Engineer: This site on a Pseudomonas DUF6794 domain-containing protein is largely helical and mixes nonpolar side chains with acids and histidines. A minibinder has to cover the greasy patches without stranding polar groups away from water.

The target sequence is MQDPAIPDTERWPTTVEAAVEQLLAMLSEESKSTVREMPEEELIHCHYGLGMAIRNEFGLWKGNEKLLKAACPAGGHPDDASMAIIRALWVWLRSKQVIEGVYQTLH

The starting binder is SKYKIDFIFLRELPDGTKLYRLSVNGVVFLQAVTLNKEKGTADVVLIDPNGDAYRMTLESKPPPKNTPAEKLTPEETARIRALFEKR

Computed backbone of the complex, before any changes:
Amino acid sequence: MQDPAIPDTERWPTTVEAAVEQLLAMLSEESKSTVREMPEEELIHCHYGLGMAIRNEFGLWKGNEKLLKAACPAGGHPDDASMAIIRALWVWLRSKQVIEGVYQTLH
Amino acid sequence: SKYKIDFIFLRELPDGTKLYRLSVNGVVFLQAVTLNKEKGTADVVLIDPNGDAYRMTLESKPPPKNTPAEKLTPEETARIRALFEKR
Repeated sequence: MQDPAIPDTERWPTTVEAAVEQLLAMLSEESKSTVREMPEEELIHCHYGLGMAIRNEFGLWKGNEKLLKAACPAGGHPDDASMAIIRALWVWLRSKQVIEGVYQTLH
Repeated sequence: SKYKIDFIFLRELPDGTKLYRLSVNGVVFLQAVTLNKEKGTADVVLIDPNGDAYRMTLESKPPPKNTPAEKLTPEETARIRALFEKR
């Protein structure tokens, strides 16, 4: 699947926006629906599932300092960074739902 | 990315516990989570691919911190696993 000539470090996102884009490609539609429908206080439910995948896949434990800084500008732990990225994904998924709702109302 | 992630809500129990199935590249965990809003914590049970269940408490404030995982007894494990079976 992955071209073996490209190291994992070169594939890591270095911005929150890029991380969200990659997550959207990695998640099934059912998983996106799970996240979209969560109230904000329940996002912590993602810590061991989606959060763990973010921390491992995006190199947060392996020196992706650009992403750490992007997600936690004041400095932070990979757990903080993964939760910030999850919140950004959550906002993106819910903003699409709001836009679709407004569109339906106007038509 | 070559990572495949599933994070699937299964159902909510009468006591407010939410059940999920997690999968990372085909490695499947089952998760039961109960929020304790009074304490600001989440009580979490994870069932690993071998069927062993572990309990921990996760503080919900950033950064999330968890207590050390406590392995459940076979009887407790059977009760938790039964929650994921439909009736």

Analyst: Every structure and outcome here is computed, and none rests on a binding measurement.

Engineer: Would dropping p.Lys2Leu/p.Gln31Arg mean missing a better binder?

Analyst: No, predicted binding declines. In the starting binder, loop residue Lys2 touches target Gln2, and Gln31 in strand 3 hydrogen-bonds to the backbone of target His45. The mutant has no reliable pose, and neither replacement can be blamed alone.

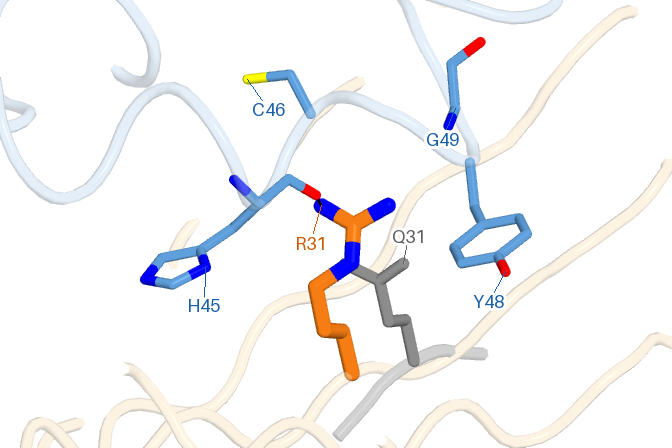
The p.Gln31Arg replacement, with the old side chain gray, the new one orange, and target His45, Cys46, Tyr48 and Gly49 blue. In every panel, a dashed line is a polar contact in that particular model; a bond that most other predictions lack is treated as absent in the text.

Engineer: Does p.Tyr20Asn weaken or strengthen the grip?

Analyst: It weakens the predicted grip. Binder Tyr20 in strand 2 lies against target Thr34, Met38 and His45 and hydrogen-bonds to that histidine. The mutant's placement is uncertain, but asparagine is probably too small and polar to cover this patch.

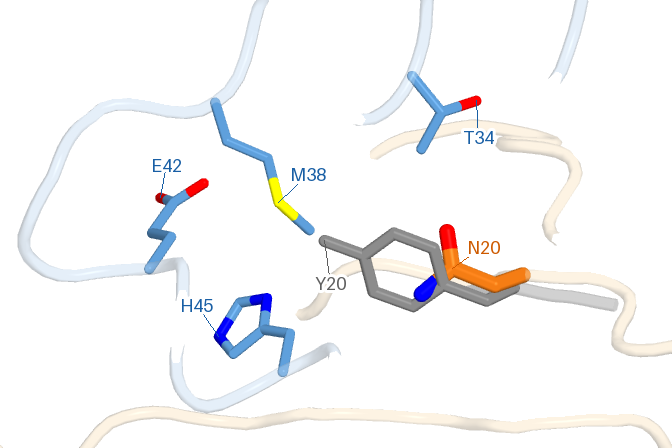
The p.Tyr20Asn mutant laid onto the earlier pose, with target Thr34, Met38 and His45.

Engineer: Is p.Phe7Leu harmful or helpful to the complex?

Analyst: Harmful, by prediction. Binder Phe7 in strand 1 contacts target Thr34, Met38, His45 and Cys46, while its backbone hydrogen-bonds to target Ser31 and Thr34. No dependable pose emerges with leucine, which may fill the space less well than a flat ring.

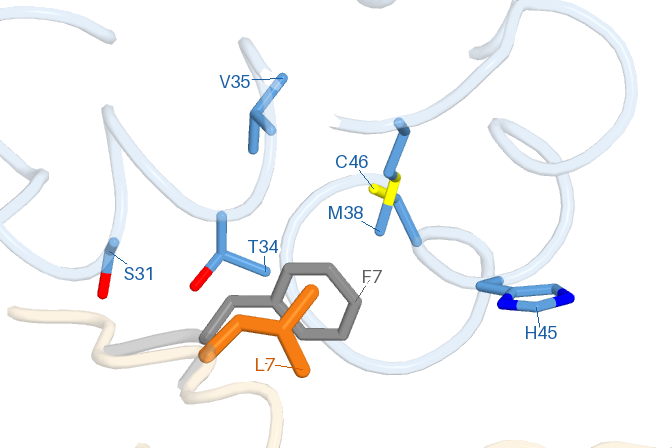
The p.Phe7Leu replacement among target Thr34, Met38, His45 and Cys46.

Engineer: True or false: relative to the start, p.Leu22Thr favors binding.

Analyst: True, and the predicted gain is large, making this the current lead. Both side chains sit in strand 2 against target Gly49. Binder Phe7 gains target Gly49 and Leu50 but loses Met38, and binder Val24 reaches target Glu57. Binder Ile5 leaves target Leu50, and binder Gln31 loses its hydrogen bond. The smaller threonine plausibly lets the sheet settle closer over the glycine.

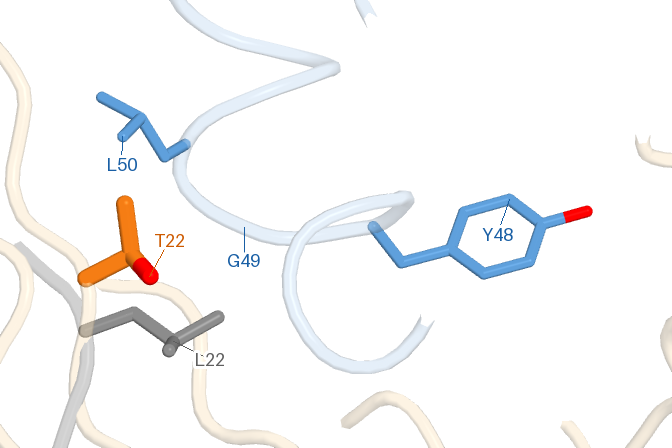
The p.Leu22Thr replacement beside target Tyr48, Gly49 and Leu50.

Engineer: Comment on whether p.Tyr20Lys favors or disfavors binding.

Analyst: It strongly disfavors predicted binding, and no trustworthy pose results. A flexible, charged chain seems a poor substitute for a ring across target Thr34, Met38 and His45.

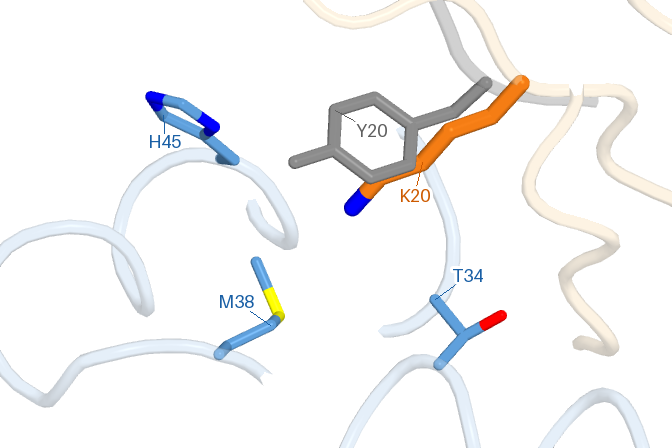
The p.Tyr20Lys mutant laid onto the earlier pose, with target Thr34, Met38 and His45.

Engineer: Is binding worse or better with p.Phe9Asp?

Analyst: Far worse, as modelled. This strand 1 position keeps its backbone hydrogen bond to target Thr34, but both it and binder Tyr20 stop packing there, and binder Lys18 loses packing with target Glu42. A carboxylate may be costly to shield from water here.

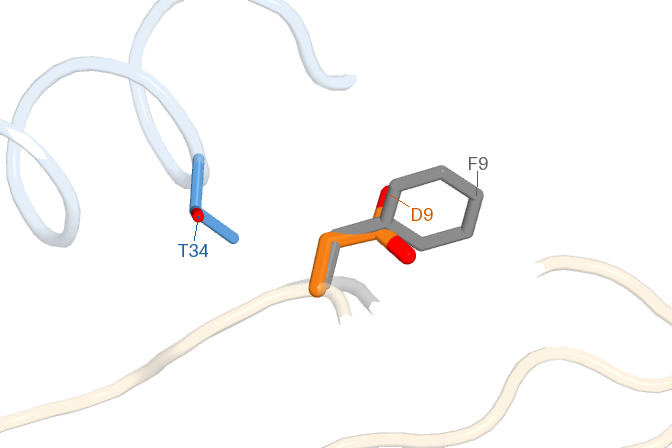
The p.Phe9Asp replacement beside target Thr34.

Engineer: I'm tempted to drop p.Lys2Glu. Would I miss a better binder?

Analyst: No, it is expected to bind about the same. In the current lead, this loop position has no stable target contact with either charge. Binder Lys18 loses packing with target Glu42, at no evident cost.

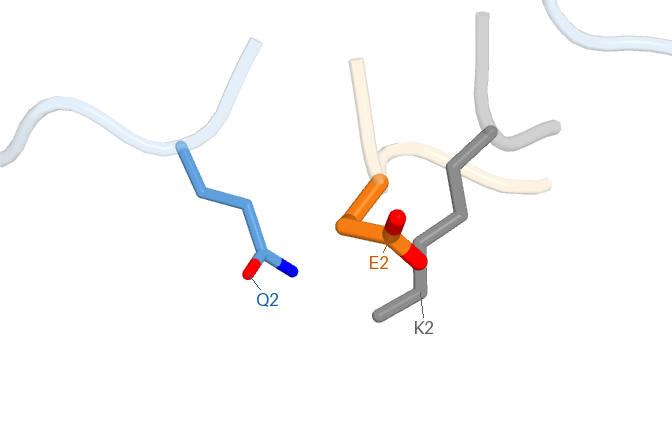
The p.Lys2Glu replacement with target Gln2.

Engineer: Does p.Lys18Arg loosen or tighten the hold?

Analyst: It loosens the predicted hold. Arginine in strand 2 keeps lysine's salt bridge to target Glu42 and contact with His45, but no longer packs against Glu42. Binder Lys37 gains a bridge to that glutamate, and binder Phe7 regains target Met38, so the contacts don't readily explain the decline.

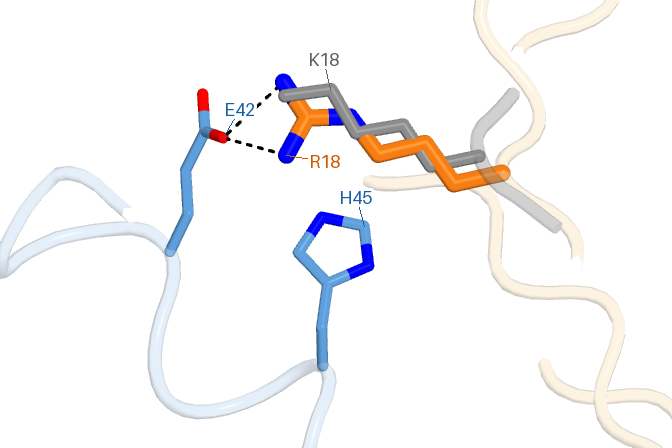
The p.Lys18Arg replacement beside target Glu42 and His45.

Engineer: Does p.Phe7Asp/p.Phe9Asp harm or help?

Analyst: It greatly harms the predicted complex, leaving the pose unresolved. In the current lead, these two rings together cover target Thr34, Val35, Cys46, Gly49 and Leu50. Two acids presumably suit that mostly nonpolar surface badly.

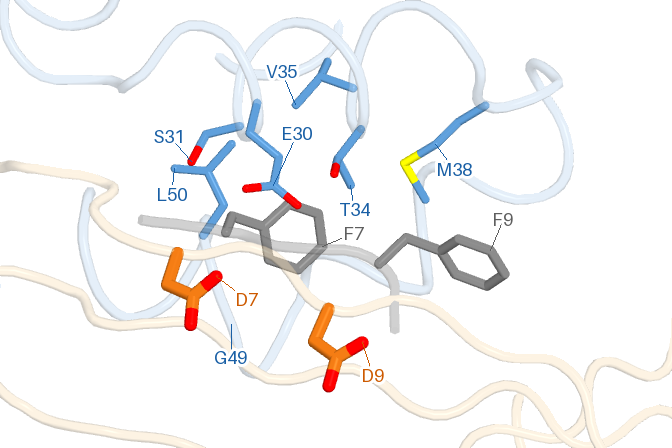
The p.Phe7Asp/p.Phe9Asp mutant laid onto the earlier pose, with target Glu30, Thr34, Val35 and Leu50.

Engineer: True or false: p.Asn66Ser improves on the current lead.

Analyst: True, predicted binding improves, and serine carries forward. Both loop residues hydrogen-bond to target Tyr48, but serine also rests against it. The shorter side chain may allow a closer approach.

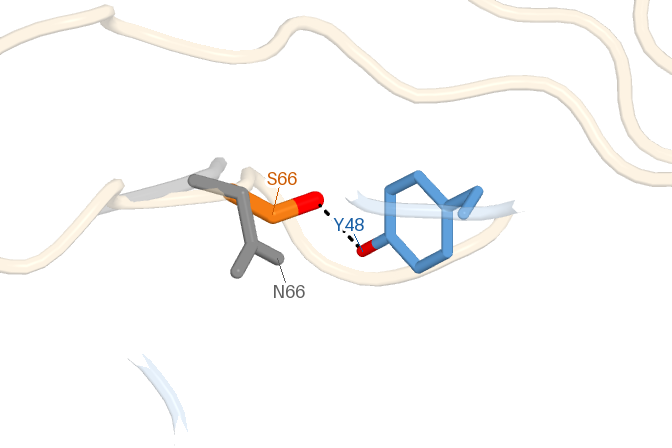
The p.Asn66Ser replacement beside target Tyr48.

Engineer: Does p.Tyr3Thr/p.Phe29Trp favor or disfavor binding?

Analyst: It favors computed binding, and both join the current lead. Binder loop position 3 trades packing and a hydrogen bond with target Arg11 for contact with target Met26 and Glu57, including a hydrogen bond to the latter. In strand 3, tryptophan covers target Met52, as phenylalanine does. Their contributions cannot be separated.

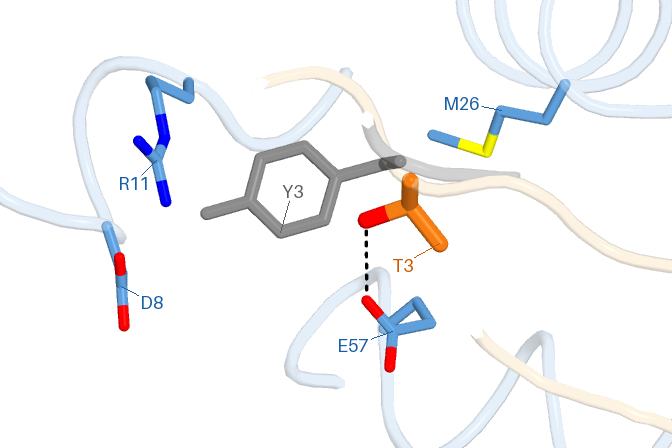
The p.Tyr3Thr replacement with target Arg11, Met26 and Glu57.

Engineer: Is binding worse or better with p.Pro64Tyr?

Analyst: Better, by prediction, so this becomes the current lead. Tyrosine keeps this loop position's contacts with target Ile44, His47, Asp79 and Met83 and adds Asp80, probably through its longer reach. Binder Phe7 and Tyr20 gain target Met38, and binder Trp29 hydrogen-bonds to the backbone of target Tyr48, although binder Thr3 and Ser66 lose some packing.

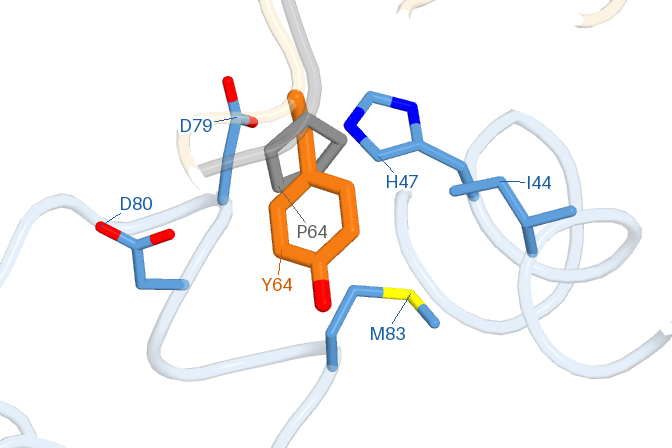
The p.Pro64Tyr replacement among target Ile44, His47, Asp79, Asp80 and Met83.

Engineer: Would leaving out p.Glu59Asp cost me a better binder?

Analyst: No, predicted binding is about the same. Either acid in strand 5 only grazes target Ile44, so shortening it probably changes little.

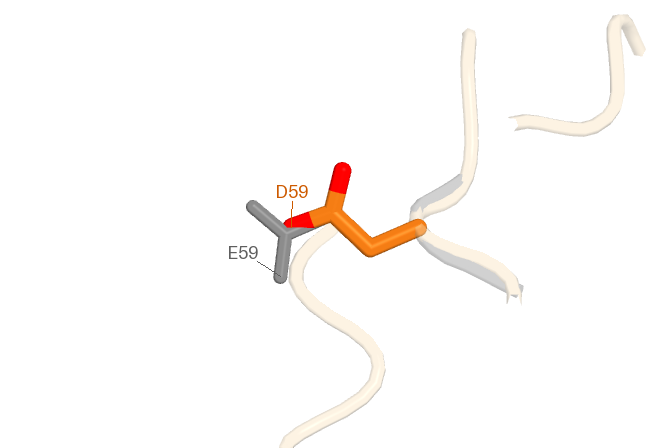
The p.Glu59Asp replacement, with no target residue close enough to draw.

Engineer: Does p.Tyr64His weaken or strengthen the grip?

Analyst: Neither, the modelled grip is essentially unchanged, and tyrosine stays. Histidine retains target Ile44, Asp80 and Met83 but loses His47 and Asp79, while binder Ser60 leaves target Ile44. A smaller ring apparently suffices.

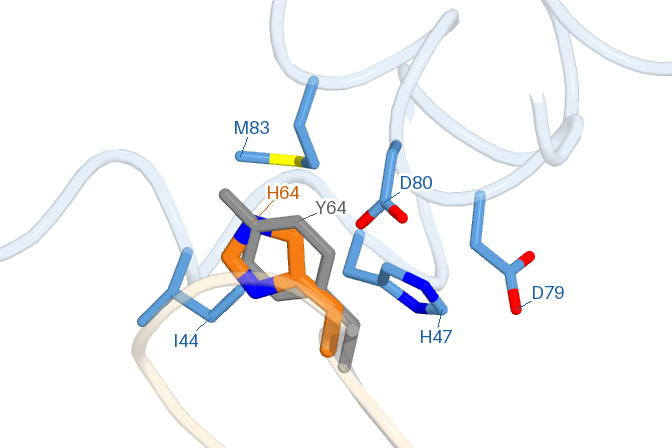
The p.Tyr64His replacement among target Ile44, His47, Asp79, Asp80 and Met83.

Engineer: Is p.Glu59Met harmful or helpful?

Analyst: Roughly neutral, as computed. Methionine also just brushes target Ile44. Among the shifts elsewhere, binder Tyr64 gains a backbone hydrogen bond with target Asp80, while binder Trp29 loses its bond to target Tyr48.

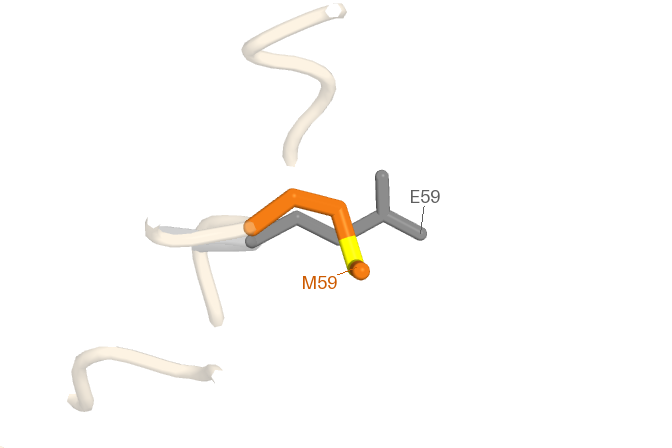
The p.Glu59Met replacement, with no target residue near enough to show.

Engineer: True or false: p.Phe9Gln favors binding.

Analyst: False, predicted binding is essentially unaffected. Glutamine keeps the backbone hydrogen bond to target Thr34 without the packing, and binder Phe7 and Ile8 lose target Val35 and Ser31, respectively. Aspartate also gives up the Thr34 packing, so its penalty, seen in an earlier lead, more likely reflects charge than the missing ring.

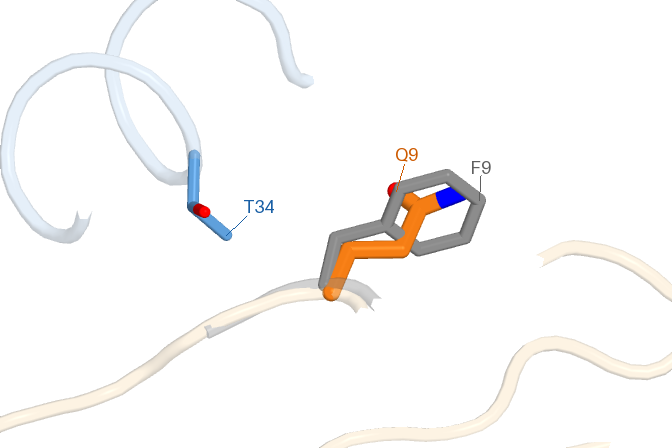
The p.Phe9Gln replacement beside target Thr34.

Engineer: Comment on whether p.Lys18Gln/p.Val44Leu favors or disfavors binding.

Analyst: It disfavors predicted binding. Glutamine hydrogen-bonds to target Glu42 and His45 but forfeits the salt bridge, while leucine in strand 4 meets target Tyr48 as valine does. Binder Phe7 and Tyr20 lose target Met38, and binder Trp29 loses its hydrogen bond. The missing charge could be responsible, but so could the added bulk.

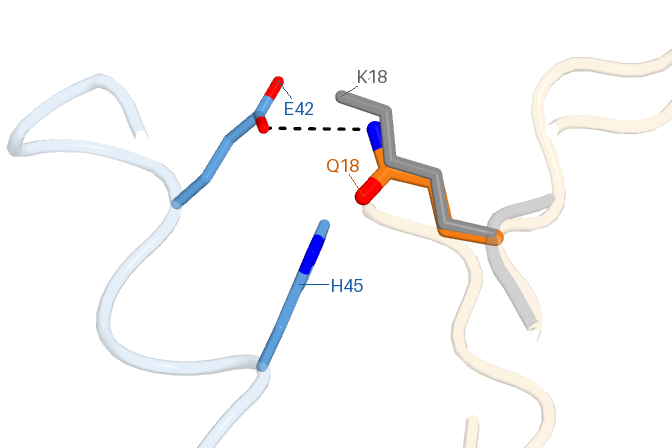
The p.Lys18Gln replacement beside target Glu42 and His45.

Engineer: Is binding worse or better with p.Lys2Gly?

Analyst: Neither, by prediction. The lysine only skims target Ala25 and glycine makes no lasting contact, so there seems little to lose.

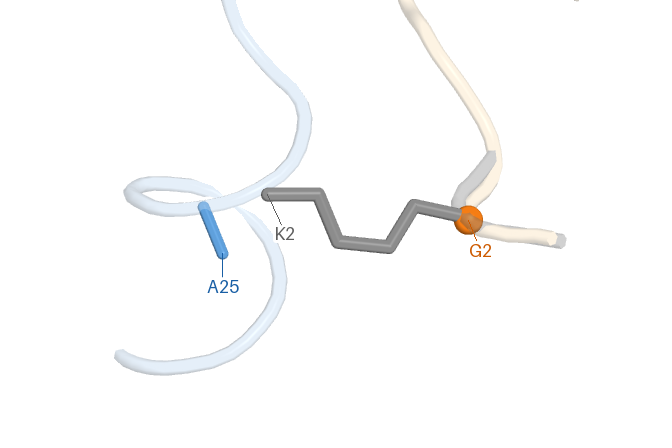
The p.Lys2Gly replacement with target Ala25.

Engineer: If I drop p.Ile8Val/p.Tyr20Phe, do I miss a better binder?

Analyst: No, expected binding is about the same. Valine in strand 1 keeps target Glu30 but loses Ser31. Phenylalanine still covers target Thr34, Met38 and His45 without the hydrogen bond. Alongside the asparagine and lysine mutants, this suggests that the ring matters more than its hydroxyl.

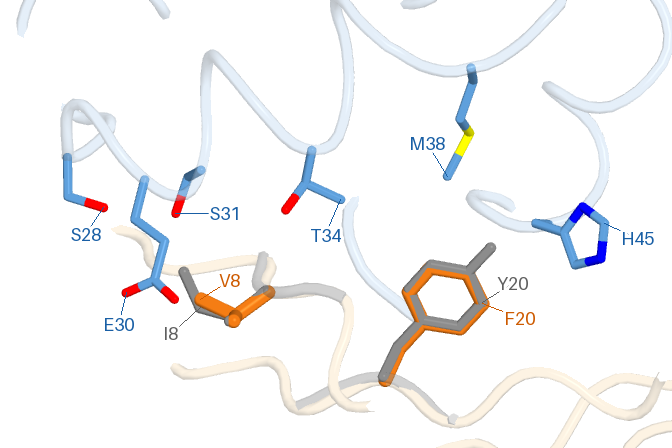
The p.Ile8Val/p.Tyr20Phe replacements with target Glu30, Ser31, Thr34, Met38 and His45.

Engineer: Which design ranks best overall?

Analyst: The one carrying p.Tyr3Thr/p.Leu22Thr/p.Phe29Trp/p.Pro64Tyr/p.Asn66Ser. It is predicted to bind far better than the start, with a confidently modelled interface.

Its sequence is SKTKIDFIFLRELPDGTKLYRTSVNGVVWLQAVTLNKEKGTADVVLIDPNGDAYRMTLESKPPYKSTPAEKLTPEETARIRALFEKR

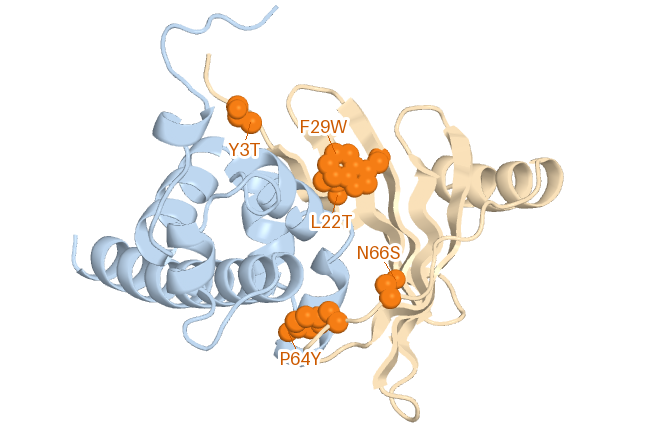
The whole final complex, with the target pale blue, the binder pale orange, and side chains that differ from the start as orange spheres.

Engineer: What does this target want from a binder?

Analyst: The predictions favor a first strand held by backbone hydrogen bonds from binder Ile5, Phe7 and Phe9 to target Met26, Ser31 and Thr34. They favor aromatic rings at binder positions 7 and 20, a small threonine at 22 over target Gly49, and lysine at 18 beside target Glu42. In the binder's loop, they prefer tyrosine or histidine at 64 against target Ile44, Asp80 and Met83, and serine at 66 by target Tyr48. Binder Thr3 and Trp29 are favored as a pair, while positions 2 and 59 tolerate the single replacements tried.

They argue against aspartate at binder position 9, losing the ring at 7 or 20, leucine at 22, and arginine at 18.